# Interface edits in a minibinder against an RNA pyrophosphohydrolase

The starting design was a helical minibinder of 78 residues, which met an alphaproteobacterial RNA pyrophosphohydrolase mainly through its first two helices and the loop between them.

Target sequence: MTDPSSLPYRPNVGAALFNHAGKILIARRLEHQAVLSHPWQLPQGGIDPGEDPAIAVMRELREEIGTNAAIILGSIAEWLSYDFPPEIRTSLGTRHRGQRQRWFALRFTGTDDLIRLDADAHQEFSAWRWADLAEIPALAVPFKRHIYERIARDFAVFAKPEGE

Starting binder sequence: MSEITLEEAVDAVKDILFKNLQVLLDMELSDEQRERLFSLSDDELIDVMHVAKIPGDTREEAEESFDELVEEARRARQ

Predicted complex (target, then binder):
Amino acid sequence: MTDPSSLPYRPNVGAALFNHAGKILIARRLEHQAVLSHPWQLPQGGIDPGEDPAIAVMRELREEIGTNAAIILGSIAEWLSYDFPPEIRTSLGTRHRGQRQRWFALRFTGTDDLIRLDADAHQEFSAWRWADLAEIPALAVPFKRHIYERIARDFAVFAKPEGE
Amino acid sequence: MSEITLEEAVDAVKDILFKNLQVLLDMELSDEQRERLFSLSDDELIDVMHVAKIPGDTREEAEESFDELVEEARRARQ
Repeated sequence: MTDPSSLPYRPNVGAALFNHAGKILIARRLEHQAVLSHPWQLPQGGIDPGEDPAIAVMRELREEIGTNAAIILGSIAEWLSYDFPPEIRTSLGTRHRGQRQRWFALRFTGTDDLIRLDADAHQEFSAWRWADLAEIPALAVPFKRHIYERIARDFAVFAKPEGE
Repeated sequence: MSEITLEEAVDAVKDILFKNLQVLLDMELSDEQRERLFSLSDDELIDVMHVAKIPGDTREEAEESFDELVEEARRARQ
């Protein structure tokens, strides 16, 4: 019998994308019949086997928001993890314990018209906006919230107009 | 004015929950995992909704949401 505590984490990356004014991009996940209580998130996605996390985050931006016109400003060096709720994991028999994530801060180098949510055949987001970094902890479901709190603390230095 | 049976309405709610769980977990779930979800009792489904916060903070709120979704599915015209 499989011991749930021995399940691997699924490797994942996330993007804290700041514009020239120091606002962060948030996007609303497509949802089926609007039952989710926390549909807004930062762009994020799985790392392909053998893929470098910095390469993965640029790929995820292009896939999810239609552009990777950005430069990396920094990253949280450690993997940040969250467990799936045990009730969901056991009821569905998930093959992962949860996700482990590398988080990158980036500066957007394009104009807003480059952001296209329908550029990939598998559209993931229905809306986007620039937001204050301080807003992001409230976006997260409880089991992910500690990650968004860490991002808001560690990347605060980038949440200001470019050149300050 | 339901056009579907109660069993069909509960199955529709299971489908909605399955799709929203994929969004919540940020991953595609397998056919096996779909089958597991569809085999749950109503009480087990409400427990899953509760921990997924769909919506509300208490189990009683999750049960109300389940009942509302079932009623909506029963009234659906296709």

In binder helix 1, L21, L24 and L25 lay against a hydrophobic surface formed by target F84, I88, V141 and F143. Binder D26, in the next loop, formed a salt bridge with target R29. Helix 2 covered target L92, while helix 3 and the loop after it reached target P85, E87, I88, V35 and S37. All structures and binding changes here were computed, not measured, and reflect how a structure prediction model rated each interface.

## 1. L25N

Binder L25 rested on target F84 and I88, with a backbone hydrogen bond to target Q99. Predicted affinity decreased sharply with asparagine. N25 touched target F143 instead and the hydrogen bond was gone, suggesting that a small polar amide suits this hydrophobic surface poorly.

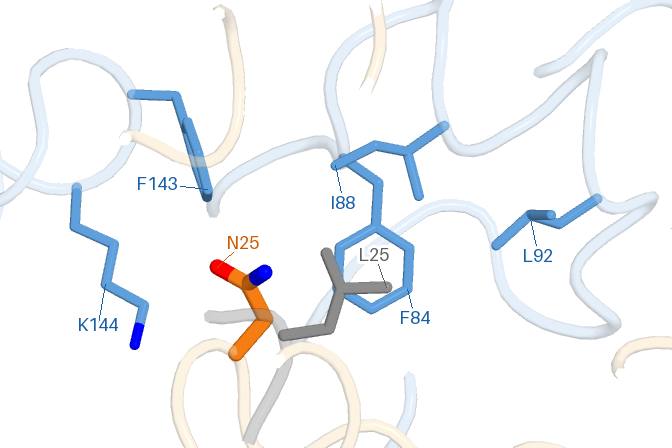
L25N near target F84, I88 and F143, with the old side chain gray, the new one orange and target residues blue. Dashes in these pictures mark polar contacts in a single prediction; the text counts only contacts that most of the models share.

## 2. I16L+L37F

Binder I16 in helix 1 touched target Q33, and L37 in helix 2 touched target L92. The mutant ranked higher than the start and became the current lead. L16 added target H32, F37 added target S91, and binder F18 now also met target L92. Fuller packing around that leucine may have helped, although neither edit was tested alone.

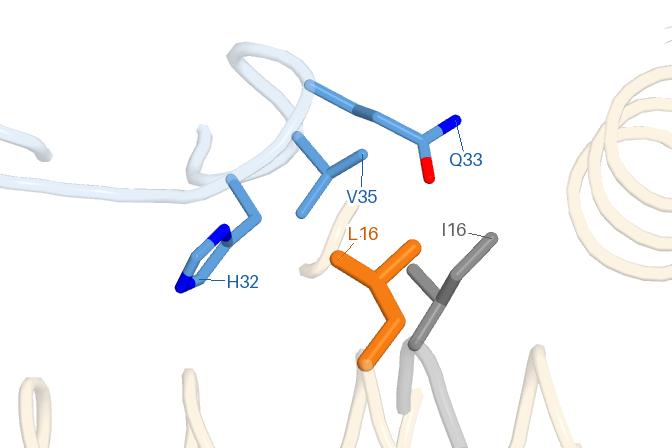
I16L beside target H32, Q33 and V35.

## 3. D47M+I54R+E72D

Binder D47 in helix 3 lay against target E87, loop residue I54 against target V35 and L36, and E72 in helix 4 grazed target Q33. Computed binding went down steeply. M47 only brushed target E87, R54 skimmed target S37 and H38, and D72 had no stable partner. Losing the hydrophobic packing of I54 is one plausible cause among the three edits.

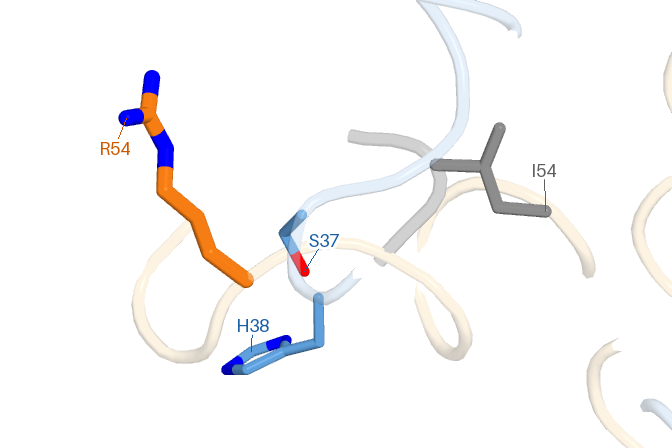
I54R near target S37 and H38, with the old binder superimposed on the new pose.

## 4. L21F+L24M+L29K

Binder L21, L24 and loop residue L29 contacted target I88, V141 and L92, respectively. This mutant ranked far below the current lead. It could not be placed reliably on the target, so its contacts are unknown. Crowding by the ring or a charge beside target L92 might have contributed.

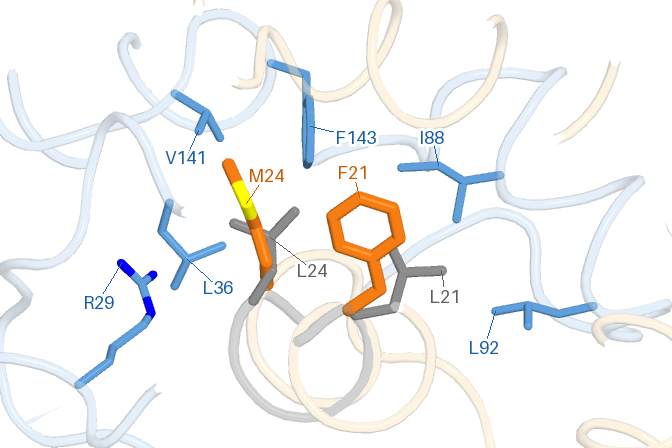
L24M and L21F overlaid on the earlier pose, near target I88, V141 and F143.

## 5. L25K+R36M+P55T

Binder L25 sat on target F84, R36 in helix 2 hydrogen-bonded to the backbone of target T90, and loop residue P55 lightly touched target V35 and S37. Predicted affinity was much lower, and no dependable binding mode emerged. Lysine in the hydrophobic site of L25 is a likely liability, though it was not isolated.

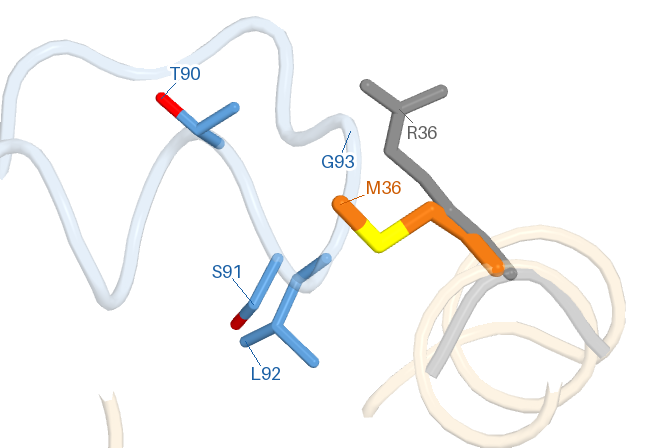
R36M overlaid on the earlier pose, beside target T90, S91, L92 and G93.

## 6. L25Y+R36H+K53N

Binder L25 contacted target F84 and Q99, R36 lay along target T90 to G93, and loop residue K53 met target S37, H38 and P142. A large decrease in predicted affinity followed. Y25 spread over target F84, P85, I88 and F143 but lost the backbone bond to Q99. H36 gave up target L92 and G93, and N53 gave up target P142. These losses may have outweighed the tyrosine's broader contact.

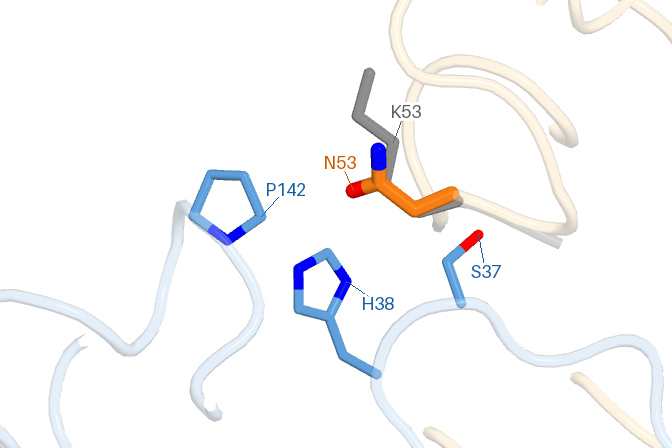
K53N beside target S37, H38 and P142.

## 7. L21V

Binder L21, which leaned on target I88, was shortened to valine. Computed binding went down. V21 no longer reached target I88 and only grazed L92, so the position appears to need leucine's length as well as its hydrophobicity.

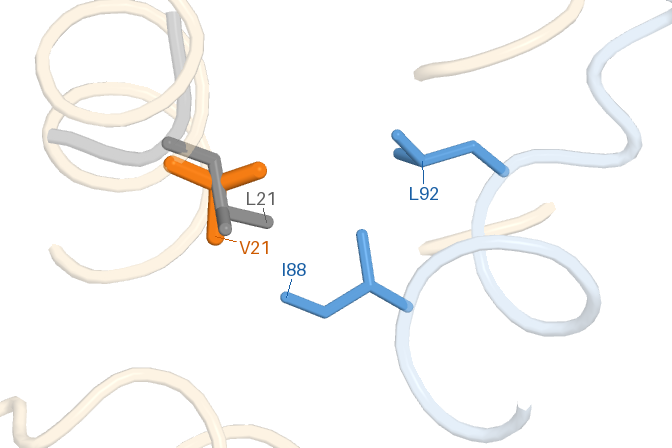
L21V near target I88 and L92.

## 8. V51S

Binder V51 in helix 3 nestled against target P85, E87 and I88. The serine mutant ranked far lower. S51 kept the first two partners but lost target I88. Despite new packing along helix 1, a small hydroxyl group apparently could not replace valine's nonpolar cover.

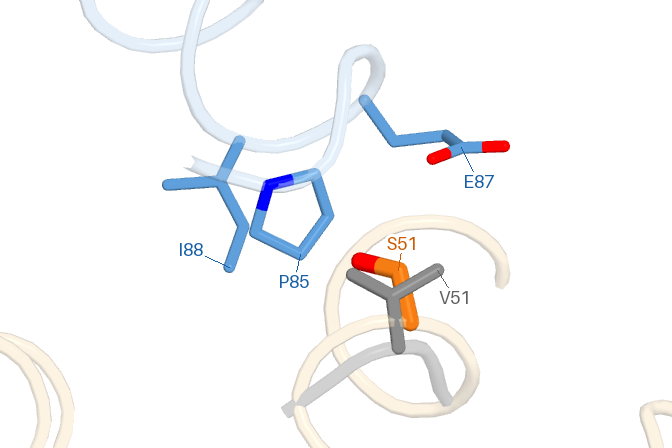
V51S beside target P85, E87 and I88.

## 9. L24S

Binder L24 rested on target V141. With serine, predicted affinity was lower. S24 made only glancing contacts, and binder F18 and L29 lost touch with target L92. Serine was probably too small and polar to fill the site.

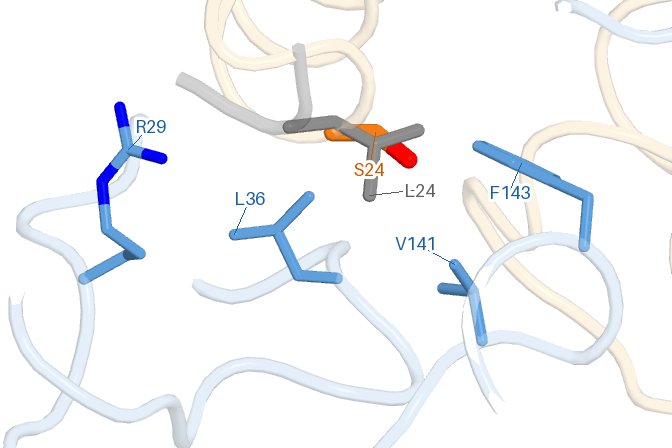
L24S among target R29, L36, V141 and F143.

## 10. M27L+L29Y+I54V

In the binder's loops, M27 contacted target R10 and F84, L29 met target L92, and I54 met target V35 and L36. Predicted affinity decreased. L27 barely reached its neighbours, Y29 found no lasting contact, and V54 kept only target V35. Each site lost packing, so any of the edits could be responsible.

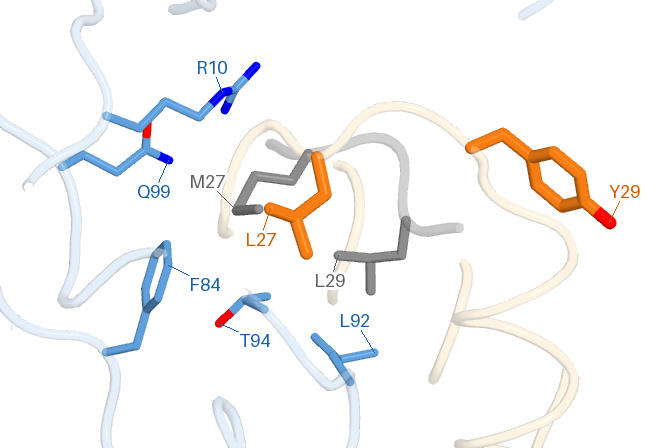
M27L and L29Y near target R10, F84 and L92.

## 11. L25K+M27Y+R36Y

Binder L25 and M27 shared target F84, while R36 ran along target T90 to G93. Computed binding fell far below that of the current lead. The placement was too uncertain to interpret, as with mutant 5, which also carried L25K and replaced R36.

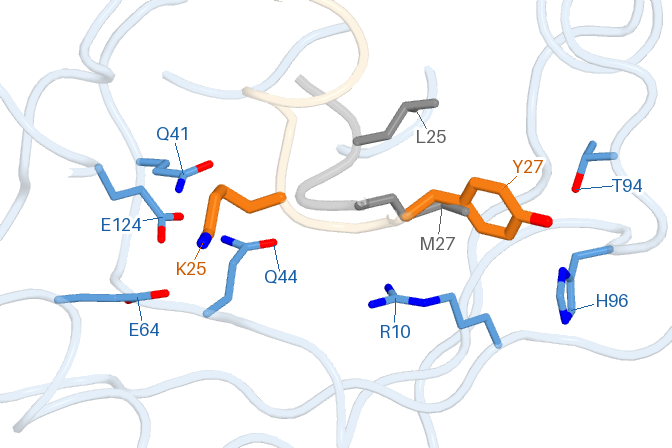
L25K and M27Y overlaid on the earlier pose, near target R10, Q41, Q44 and E64.

## 12. V23G+D26F+L29F

Binder V23 touched target R29, and L29 touched target L92. In the current lead, D26 bonded through its backbone to target R10 but held its charge near the acidic target E64 and E124. Predicted affinity increased, making this mutant the current lead.

F26 kept the backbone bond and lay against target Q41, Q44, E124 and F125. G23 made only faint contacts, F29 stayed on target L92, and binder L24 and L25 both gained target F143. Relief of charge repulsion is a reasonable explanation, but the credit cannot be divided among the edits.

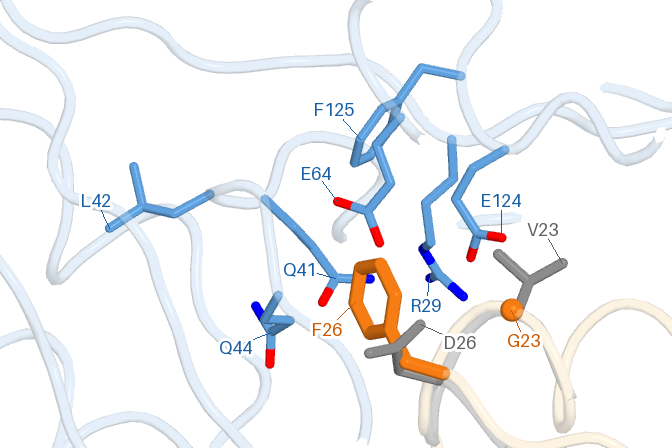
D26F and V23G among target R29, Q41, Q44, E64, E124 and F125.

## 13. F26P

Proline replaced binder F26, whose ring contacted target Q41, Q44, E124 and F125. Computed binding was essentially unchanged, and the current lead kept F26. P26 packed only against target Q44 but made backbone hydrogen bonds to target R10 and Q99. The aromatic ring thus seems dispensable, perhaps because proline is also uncharged and stiffens the loop.

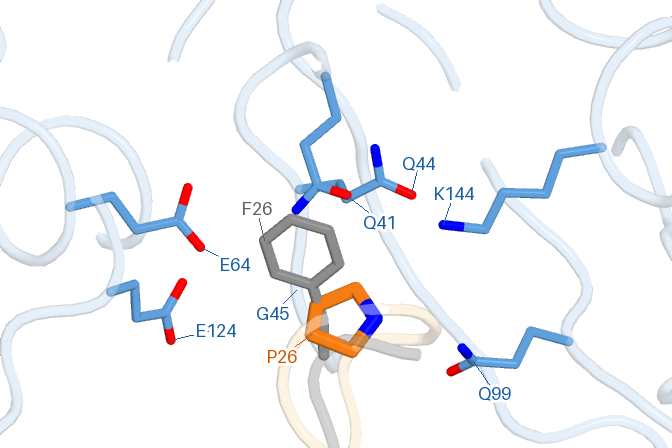
F26P near target Q41, Q44, Q99 and E124.

## 14. K53E

Binder K53 paired its backbone with that of target S37 and touched target H38 and P142. The charge reversal ranked about level with the current lead and was not carried forward. E53 retained those contacts and added a hydrogen bond to target H38, suggesting that the sign of the charge matters little here.

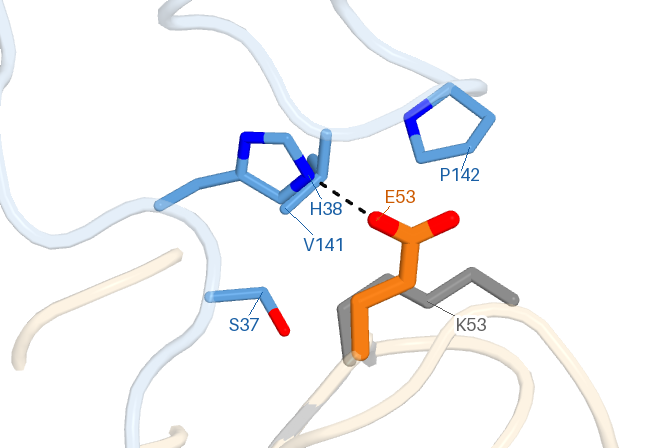
K53E beside target S37, H38 and P142.

## 15. P55G

Binder P55 leaned on target V35. Computed binding went up with glycine, and this mutant became the current lead. G55 formed a backbone-to-backbone hydrogen bond with target V35, while binder N20 gained a hydrogen bond to target R29. Glycine is flexible and has the amide hydrogen that proline lacks, either of which could have enabled the pairing.

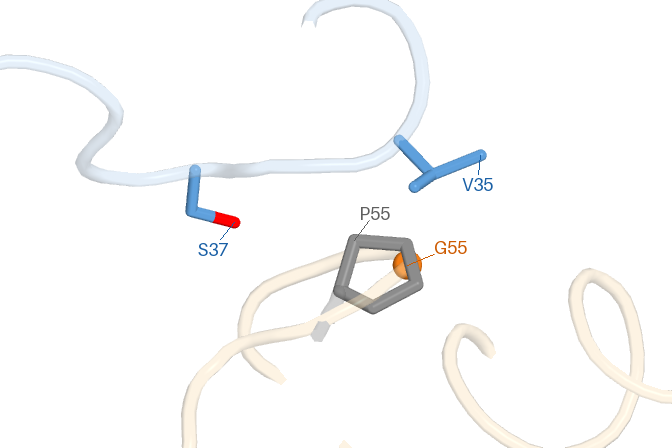
P55G beside target V35 and S37.

## 16. L24Q

Binder L24 now lay among target R29, V141 and F143, with a backbone bond to target K144. The glutamine mutant ranked lower. Q24 kept target V141 and K144 and hydrogen-bonded to target Q41, but lost its other packing. As with serine, a polar group seemed a poor exchange for leucine's hydrophobic surface.

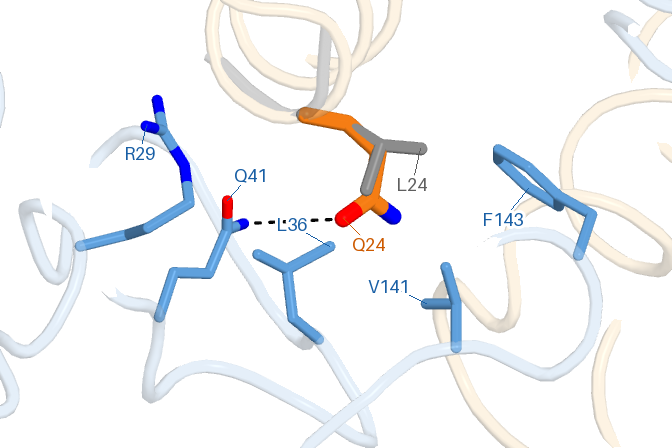
L24Q among target R29, Q41, V141 and F143.

## 17. L16I+F26D+F37L

These edits restored three starting residues. Binder L16 had touched target H32, F26 target Q41, Q44, E64 and F125, and F37 target S91 and L92. Predicted affinity was lower. I16 shifted to target Q33, and L37 traded its packing for a backbone bond to target S91. D26 hydrogen-bonded to target R10 and G45 but sat near target E60, E64 and E124, which fits charge repulsion without proving it.

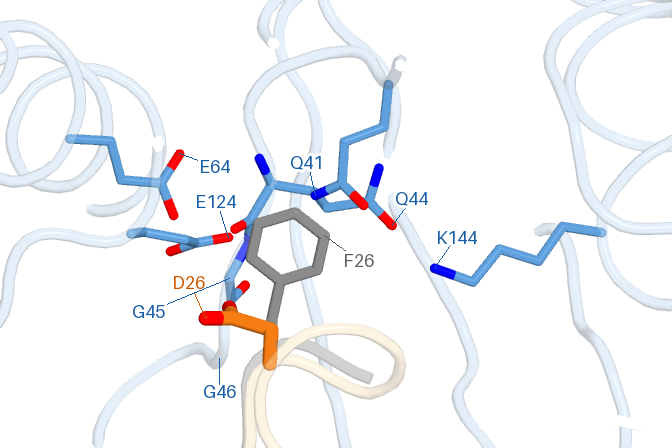
F26D near target Q44, G45, E64 and E124.

## The final design and what the target favors

Mutant 15 was the best overall and ranked far higher than the start, carrying I16L+V23G+D26F+L29F+L37F+P55G.

Final binder sequence: MSEITLEEAVDAVKDLLFKNLQGLLFMEFSDEQRERFFSLSDDELIDVMHVAKIGGDTREEAEESFDELVEEARRARQ

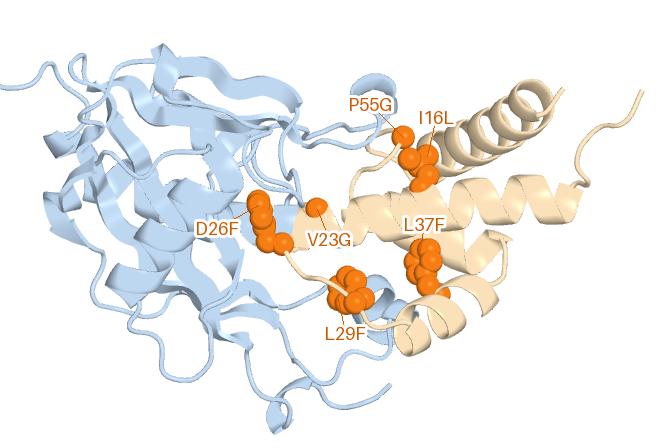
The final complex, with the target pale blue, the binder pale orange and side chains that differ from the start as orange spheres.

The predictions favored a nonpolar centre of binder L21, L24, L25 and V51 over target F84, I88, V141 and F143. At binder position 26, near the target's glutamates, they favored an uncharged residue, with phenylalanine and proline serving about equally. Along target V35 to S37, backbone pairing appeared to matter: glycine was preferred to proline at binder position 55, and position 53 accepted either charge. Binder F29 and F37 against target L92, like L16 and G23, were favored only within combined edits, and the case for keeping M27, R36 and I54 is similarly indirect.

The predictions argued against shortening binder L21, against polar side chains at positions 24, 25 and 51, and, less certainly, against an acid at position 26.